# Antibody Fv mutations at the surface of a Sulfitobacter RimI-like acetylase

The surface covered by this antibody Fv combines a helical face of mixed charged and hydrophobic residues, the edge of a sheet, and a loop rich in aspartate. It belongs to a ribosomal protein S18 acetylase RimI-like enzyme from Sulfitobacter, and the sequence shown may be one domain of the protein.

Target sequence: MTPVMIRPARALDAGKLADILAAANSTLEWLPDLYTSAEEIKLIGIMIEANWVRMAIVDDEIAGFIARKGTEIHALALRPNLQGTGVARTLMLDAQRNAKKLGLWSYQANDRATRFYGKAGFIEVARTDGADNDAHLPDIRFEWYREEV

Starting design: VH: EVQLQESGPSLVKPSQTLSLTCSVTGDSVTNGFWSWIRKFPGNKLEYMGYISIKGSTYYHPSLKSRISITRDTSKNQYYLQLNSVTTEDTATYYCARLSLDYWGQGTSVTVSS VL: DIVLTQSPATLSVTPGDSVSLSCRASQSVDFHLHWYQQKSHESPRLLIKYLAILESGIPSRFSGSGSGTDFTLSINSVETEDFGMYFCQQSSQRPKTFGGGTKLEIK

Predicted starting complex, target first:
């Protein structure tokens, strides 16, 4: 099993992370194209500037990233060829280790993501018509709370 | 290209119902979320609500008791009804796509006896 | 509701001047802050989305910056077509809210 390294993203990583997000989104036939490549790079750059972004590194290559502000996860994306290899789980465990609770929104149509969040211990708490997300597609609110004994 | 056009009366008496129509061209009213926004004298903008792809609605809490947004898919139109108007409802009313990237030209409505 | 406070209320300038318009939020809206222009007798026009992303067709003399609660719209070398009203708008929380506007007028 190749080790997964986690580190903060830097401004110079924005282009590669945009490529990863675009590649991941391209596997979702129901998701419209929302942004140009330049717009995606700028959006990711804003999140990096705010220190939201941590990256997974496998074999010296960026494998995926998570964008999180406090308890809110805003993005989780992997290279398509690394799905199902534990990279997303490693990114999620990194986030869970540093929080007492986490929340996120996932599209209702994204079956892979919703199964992943369930296995990661998230519970569904709401569904919406999608008016507040960029794609205007129905989404699900997932929340996770760290166990206390 | 998406275009929106408001129509309806320019003068409404207090206590009556304001009814406005938005005609949509370049897209289907069933392919998106469609909003109403108003601008009061003094340039205050208020987001009033939307109708969804499936026909469900969201209304600003302060208007919830008086507002209705509906649509007619065969005419490719959606509508605003605002009941029991007062002079404080005098405004320019806009229809717009939910992301607020396309707006109608606006229609001025005065509530006055 | 998230209150957006724009300042100044009116800004009088000569074409060619560079200007900055302020928008302050009552609580963090992260990067969910947008800017609109409305010229006399026209509808609002989206200029900048998500803090700093210029809408297609908007001249590059417009730019947005800021963080969390304090935001700035900058116009480098104002042109005669730029006079009018400018509004900020947040989409972080319902209801969506707008600032009170800044009027950019010729000196």
């Amino acid at each position: 099993m190749t080790p997964v390294m986690i580190r903060p993203a830097r401004a110079l990583d924005a282009g590669k992370l945009a490529d990863i997000l675009a590649a991941a989104n391209s596997t979702l036939e129901w998701l419209p194209d929302l942004y140009t490549s330049a717009e995606e790079i700028k959006l990711i750059g804003i999140m990096i500037e705010a220190n939201w972004v941590r990256m997974a590194i496998v074999d010296d290559e960026i494998a995926g990233f998570i964008a999180r502000k406090g308890t809110e996860i805003h993005a989780l994306a992997l290279r398509p060829n690394l799905q199902g290899t534990g990279v997303a789980r490693t990114l999620m465990l990194d986030a869970q280790r540093n929080a007492k609770k986490l929340g996120l929104w996932s599209y209702q149509a994204n079956d892979r993501a919703t199964r992943f969040y369930g296995k990661a211990g998230f519970i569904e708490v709401a569904r919406t018509d999608g008016a507040d997300n960029d794609a205007h597609l129905p989404d699900i609110r997932f929340e996770w709370y760290r166990e206390e004994v | 290209e998406v275009q929106l056009q408001e129509s309806g009366p320019s003068l409404v008496k207090p206590s009556q119902t304001l009814s406005l129509t938005c005609s949509v061209t370049g897209d289907s009213v069933t392919n998106g979320f469609w909003s109403w926004i108003r601008k009061f004298p003094g340039n205050k903008l208020e987001y009033m609500g939307y109708i969804s792809i499936k026909g469900s609605t969201y209304y600003h809490p302060s208007l919830k008791s008086r507002i209705s947004i509906t649509r007619d898919t065969s005419k490719n139109q959606y509508y605003l009804q605002l009941n029991s108007v007062t002079t404080e409802d005098t405004a320019t009313y806009y229809c717009a796509r939910l992301s607020l990237d396309y707006w109608g030209q606006g229609t001025s409505v005065t509530v006055s006896s | 509701d998230i209150v957006l406070t724009q300042s100044p209320a009116t800004l009088s300038v000569t074409p060619g001047d560079s200007v900055s318009l302020s928008c302050r939020a009552s609580q963090s809206v992260d990067f969910h802050l947008h800017w609109y222009q409305q010229k006399s007798h026209e509808s609002p026009r989206l200029l900048i989305k998500y803090l700093a992303i210029l809408e297609s067709g908007i001249p590059s003399r417009f730019s947005g910056s800021g963080s969390g609660t304090d935001f700035t719209l900058s116009i480098n070398s104002v042109e005669t077509e730029d006079f009018g009203m400018y509004f900020c708008q947040q989409s972080s929380q319902r209801p969506k809210t707008f600032g009170g506007g800044t009027k950019l007028e010729i000196k």

All structures and outcomes described here come from computation, not experiment. Residues are numbered sequentially along each chain rather than by an antibody numbering scheme, and binder residues are marked VH or VL.

At the start, VL lies across the target's helical residues E39, K42, L43 and I46 and reaches the neighboring Y35, W52 and K69. Both VH and VL meet the target loop running from D129 to H136. Each round mutates the best design so far, called the incumbent, and is compared with it.

## Round 1: VL H32->R/I53->L

VL H32, in CDR-L1, has no steady contact with the target. VL I53, in CDR-L2, rests against the target's E39, K42 and L43.

The pair is predicted to stabilize the complex, and both mutations enter the incumbent. VL R32 forms a salt bridge with target D134. VL L53 keeps the isoleucine's contacts and adds target Y35, while VL Y50 loses its contact with target L43. Leucine branches farther from the backbone than isoleucine and may fit this patch more closely, but the round cannot apportion the gain between the two mutations.

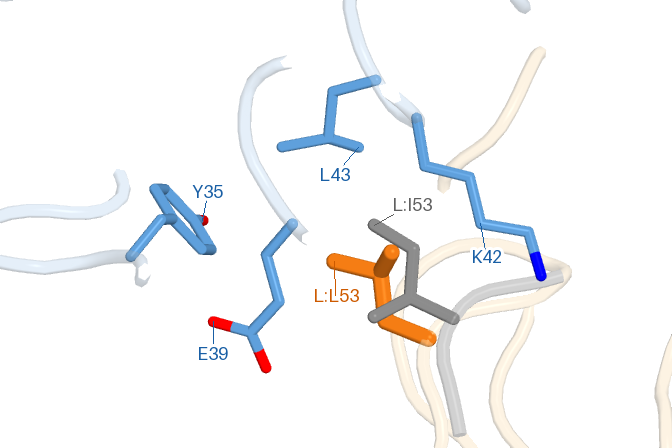
VL I53->L beside target Y35, E39, K42 and L43, with the old side chain in gray, the new one in orange and target residues in blue. Throughout, dashed lines are the polar contacts of just the one model drawn; a bond that most other predictions lack is treated as absent in the text.

## Round 2: VH S99->Y / VL R94->N

VH S99, in CDR-H3, only grazes target H136. VL R94, in CDR-L3, forms a salt bridge with target D132.

This variant is expected to be a far weaker binder, and the incumbent stays. The prediction yields no reliable pose from which to read new contacts. Asparagine gives up the charge that pairs with the acidic loop, and tyrosine may be too bulky for the serine's place. Either mutation, or both, could be responsible.

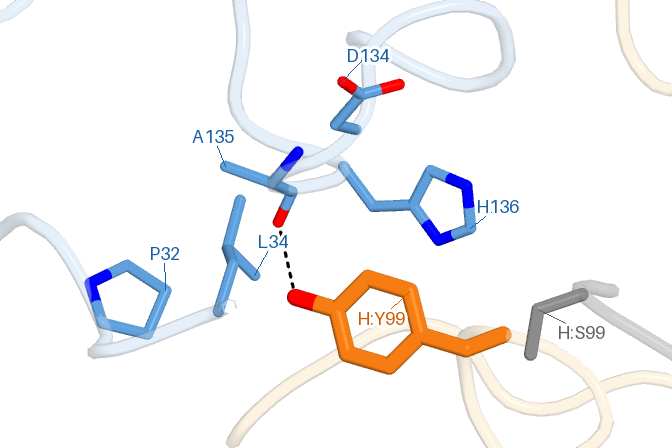
VH S99->Y with target P32, L34, D134, A135 and H136.

## Round 3: VH Y50->M / VL L53->S

VH Y50, in CDR-H2, hydrogen-bonds to target D129 and lies against A131. VL L53 covers the target's Y35, E39, K42 and L43.

Together the mutations are predicted to destabilize the complex severely, and neither is kept. The variant cannot be placed on the target with confidence. Methionine lacks the tyrosine's ring and hydroxyl, while serine is probably too small and polar to cover the helical patch. Since both regions change at once, the separate costs are unknown.

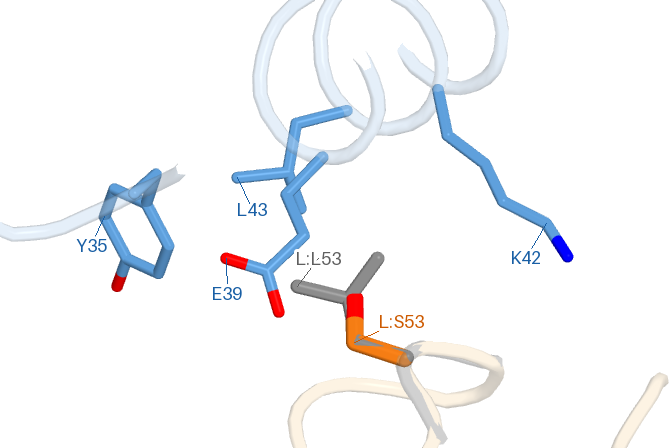
VL L53->S with target Y35, E39, K42 and L43, the variant laid onto the earlier design's pose.

## Round 4: VH L98->Y / VL Y50->F

VH L98, in CDR-H3, sits against target A131 and H136. VL Y50, in CDR-L2, contacts target Y35 and hydrogen-bonds to D134.

A much weaker binder is expected, so the incumbent is unchanged. No dependable binding geometry emerges. The larger tyrosine at VH 98 may crowd the target loop, and phenylalanine at VL 50 cannot make the hydrogen bond. This round alone does not distinguish the two explanations.

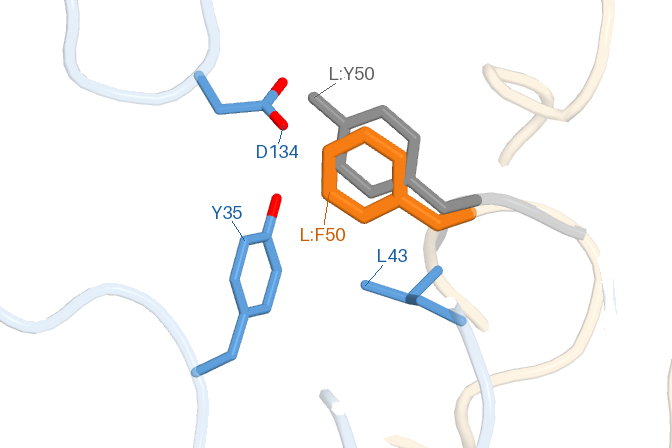
VL Y50->F with target Y35, L43 and D134.

## Round 5: VL S92->Y

VL S92 lies in CDR-L3 and makes no lasting contact with the target.

The predicted stability of the complex is essentially unchanged, and the incumbent keeps its serine. The tyrosine also finds no steady partner on the target. The position appears to accept a large ring without bringing it to bear on the interface.

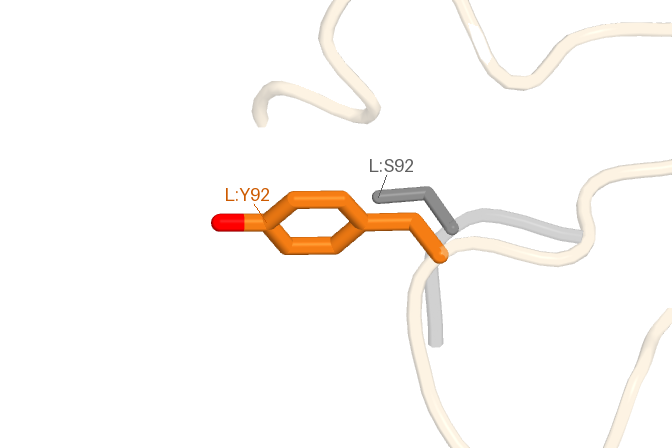
VL S92->Y, with no target residue close enough to be drawn.

## Round 6: VH Y50->K

The tyrosine at VH 50, which hydrogen-bonds to target D129 and touches A131, is here replaced on its own.

Lysine is predicted to destabilize the complex greatly and is discarded. The modelled pose becomes too uncertain to assign contacts. Although a positive charge might seem a good match for aspartate, a flexible lysine probably cannot replace a rigid ring that both packs on the loop and positions a hydroxyl. The result with methionine in round 3 fits this reading, though a second mutation was present there.

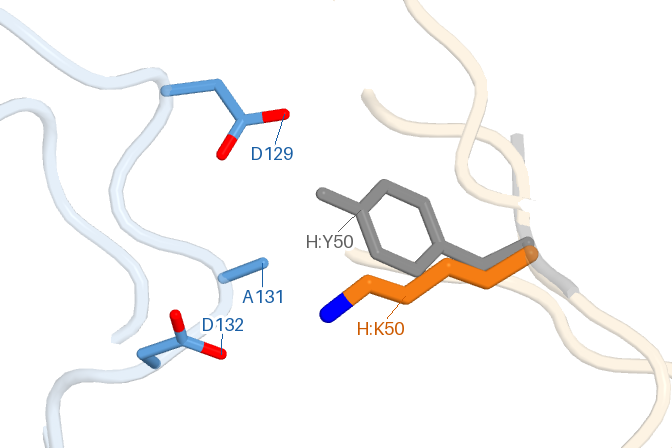
VH Y50->K with target D129, A131 and D132, the variant laid onto the earlier design's pose.

## Round 7: VH I53->P

VH I53, in CDR-H2, makes only glancing contact with target H136.

The proline variant is expected to be a stronger binder and becomes the incumbent. VH P53 has no steady target contact, so the contacts do not explain the gain. Proline restricts the backbone and might hold CDR-H2 in a favorable shape, but that is conjecture.

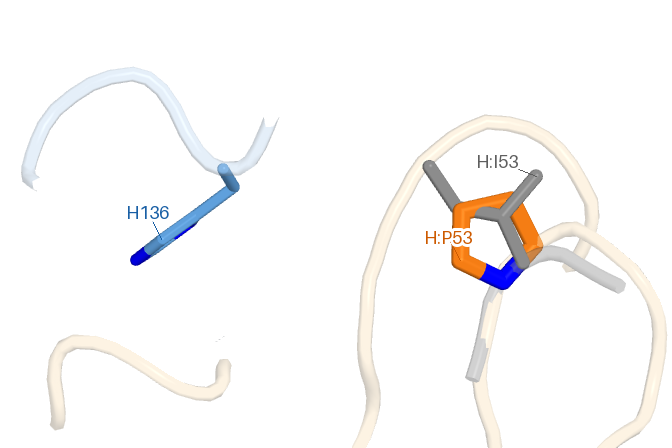
VH I53->P near target H136.

## Round 8: VH F33->H

VH F33, in CDR-H1, presses its ring against the target's D129, A131 and H136.

The prediction is a plainly less stable complex, and phenylalanine is retained. VH H33 touches the same residues and adds a hydrogen bond to the backbone of target D129, which VH S52 now also contacts. Histidine is smaller and more polar than phenylalanine, and the new bond may not repay the cost of withdrawing its ring from water.

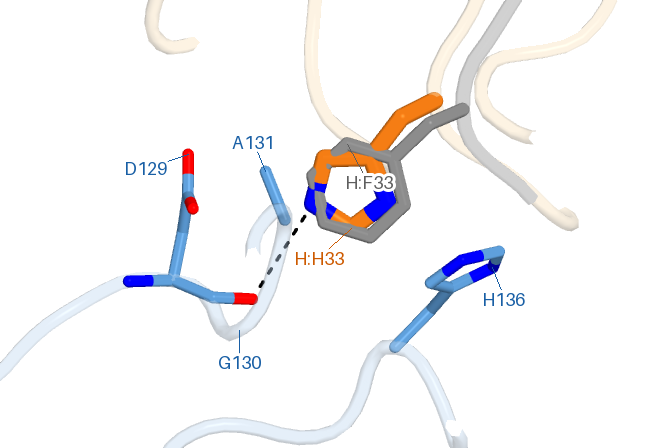
VH F33->H with target D129, G130, A131 and H136.

## Round 9: VL Y50->F

This mutation from round 4 returns without its partner. The original VL Y50 contacts target Y35 and donates a hydrogen bond to D134.

Predicted binding is about the same, and the incumbent stands. VL F50 keeps the contact with target Y35 and loses the hydrogen bond, which suggests that the hydroxyl contributes little. VH L98->Y thus becomes the likelier cause of the round 4 result, although it is not tested alone and the incumbent has since gained VH P53.

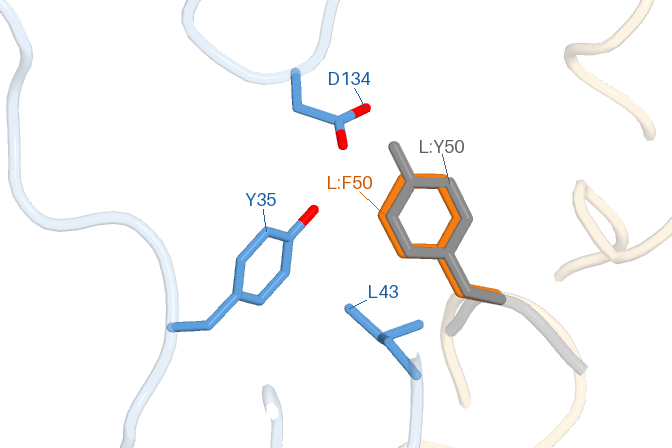
VL Y50->F with target Y35, L43 and D134.

## Round 10: VL A52->V

VL A52, in CDR-L2, barely reaches K42 and I46 on the target helix.

Valine is predicted to stabilize the complex and is carried forward. VL V52 packs against both residues, plausibly because its extra methyl groups fill space beside the isoleucine and the aliphatic stem of the lysine.

Other contacts shift as well. VL R32 gains a hydrogen bond to the backbone of target D132, VL L51 loses contact with target I46, and the framework residue VL K49 loses its salt bridge with target E39. The gain despite these losses suggests that close packing matters more here than that ion pair.

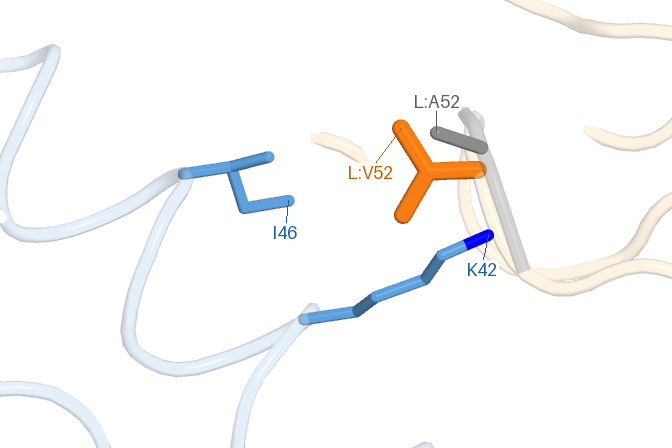
VL A52->V against target K42 and I46.

## Round 11: VH F33->H

Histidine is tried again, now with VL V52 present. VH F33 still lies against target D129, A131 and H136.

Once more the variant is expected to be a weaker binder, and it is set aside. VH H33 preserves those contacts and again hydrogen-bonds to the backbone of target D129. Agreement across the two backgrounds supports a preference for a nonpolar ring at this position.

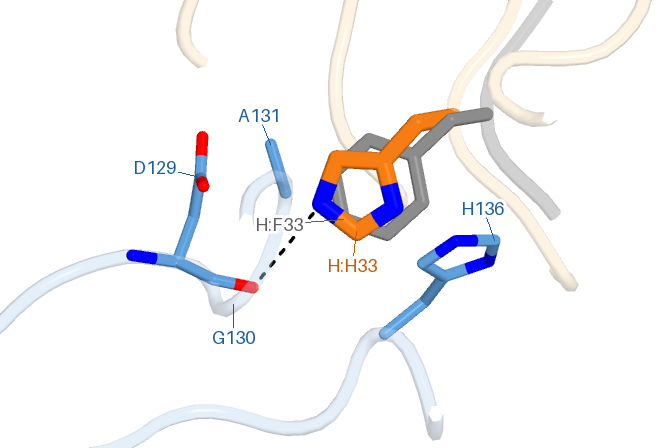
VH F33->H with target D129, G130, A131 and H136.

## Round 12: VH Y50->K

This mutation is also repeated on the current incumbent, in which VH Y50 hydrogen-bonds to target D129 and packs against both D129 and A131.

A large predicted destabilization follows, and the tyrosine stays. As in round 6, no trustworthy pose is found. The gains from VH P53 and VL V52 apparently cannot offset the exchange of this aromatic side chain for lysine.

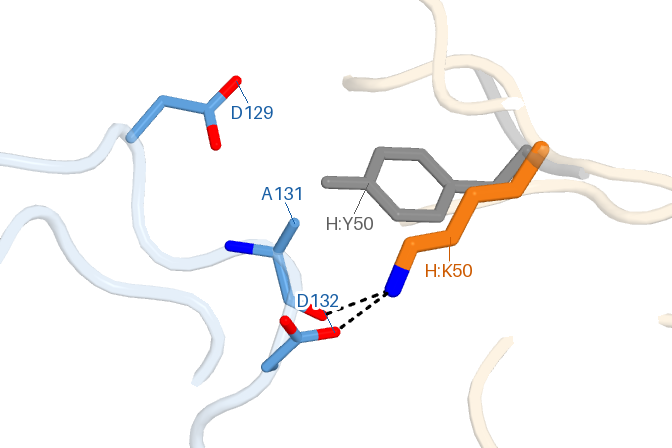
VH Y50->K with target D129, A131 and D132.

## Round 13: VL R32->M

VL R32 forms a salt bridge with target D134 and a hydrogen bond to the backbone of D132.

The methionine variant is expected to bind about as well as the incumbent, which keeps its arginine. VL M32 makes no steady target contact, so both polar interactions disappear at little apparent cost. Their benefit may be largely cancelled by the cost of desolvating the charges. This hints that VL I53->L supplies more of the round 1 gain, though no variant isolates it.

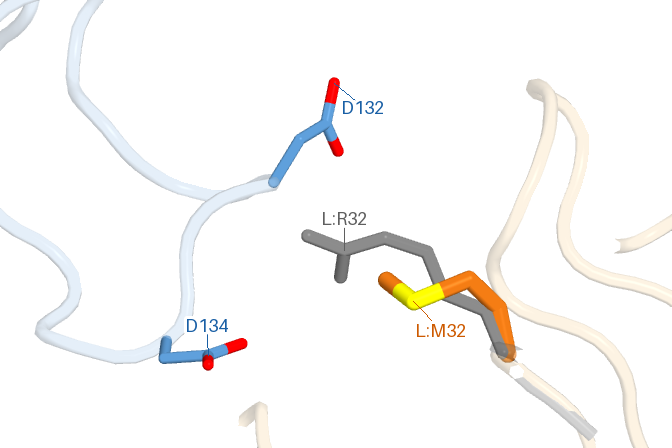
VL R32->M with target D132 and D134.

## Round 14: VL F31->I

VL F31, in CDR-L1, nestles against the target's I46 and W52.

Isoleucine is predicted to destabilize the complex and is not adopted. VL I31 merely brushes target L43 and I46 and no longer contacts W52. Hydrophobicity alone seems insufficient, as the shorter, branched side chain lacks the reach and flat face of the phenyl ring.

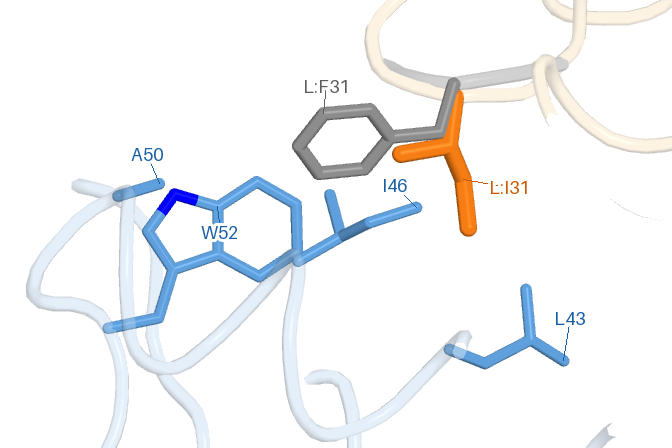
VL F31->I with target L43, I46, A50 and W52.

## Final design

The best design overall is the incumbent from round 10, which carries VH I53->P and VL H32->R/A52->V/I53->L. It is expected to be a far stronger binder than the starting Fv, and its interface is predicted with confidence.

Final sequence: VH: EVQLQESGPSLVKPSQTLSLTCSVTGDSVTNGFWSWIRKFPGNKLEYMGYISPKGSTYYHPSLKSRISITRDTSKNQYYLQLNSVTTEDTATYYCARLSLDYWGQGTSVTVSS VL: DIVLTQSPATLSVTPGDSVSLSCRASQSVDFRLHWYQQKSHESPRLLIKYLVLLESGIPSRFSGSGSGTDFTLSINSVETEDFGMYFCQQSSQRPKTFGGGTKLEIK

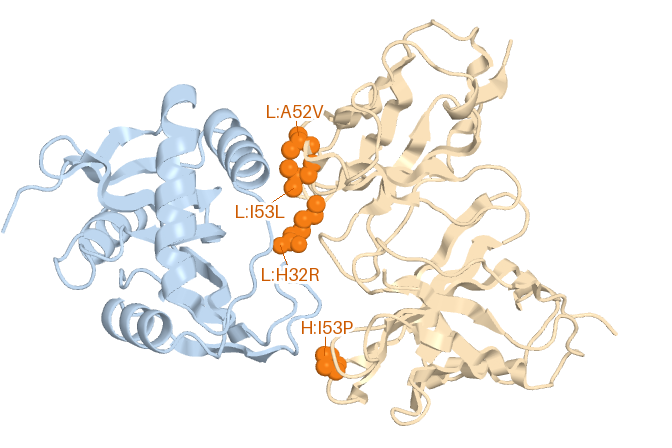
The whole final complex, with the target in pale blue, the binder in pale orange and the side chains that differ from the start as orange spheres.

## What the target wants from a binder

On the target's helical face, the predictions favor well-fitted hydrophobic side chains: an aromatic ring at VL 31 against I46 and W52, valine at VL 52 against K42 and I46, and leucine at VL 53 across Y35, E39, K42 and L43. Nearby, VL S28 and D30 make polar contacts with target K69, but their value is untested.

On the acidic loop, the predictions favor tyrosine at VH 50 and phenylalanine at VH 33, packed against target D129 and A131. Proline is preferred at nearby VH 53 for reasons the contacts do not reveal. VH L98, VH S99 and VL R94, which ends up salt-bridged to target D129 and D132, are prudent to keep, although each is changed only as part of a pair.

Polar contacts to target D134 from VL 32 or VL 50 appear individually dispensable, and extra bulk at VL 92 brings no predicted benefit. The predictions argue against lysine at VH 50, histidine at VH 33 and isoleucine at VL 31, and more broadly against giving up a well-packed ring in exchange for a charge or an added hydrogen bond.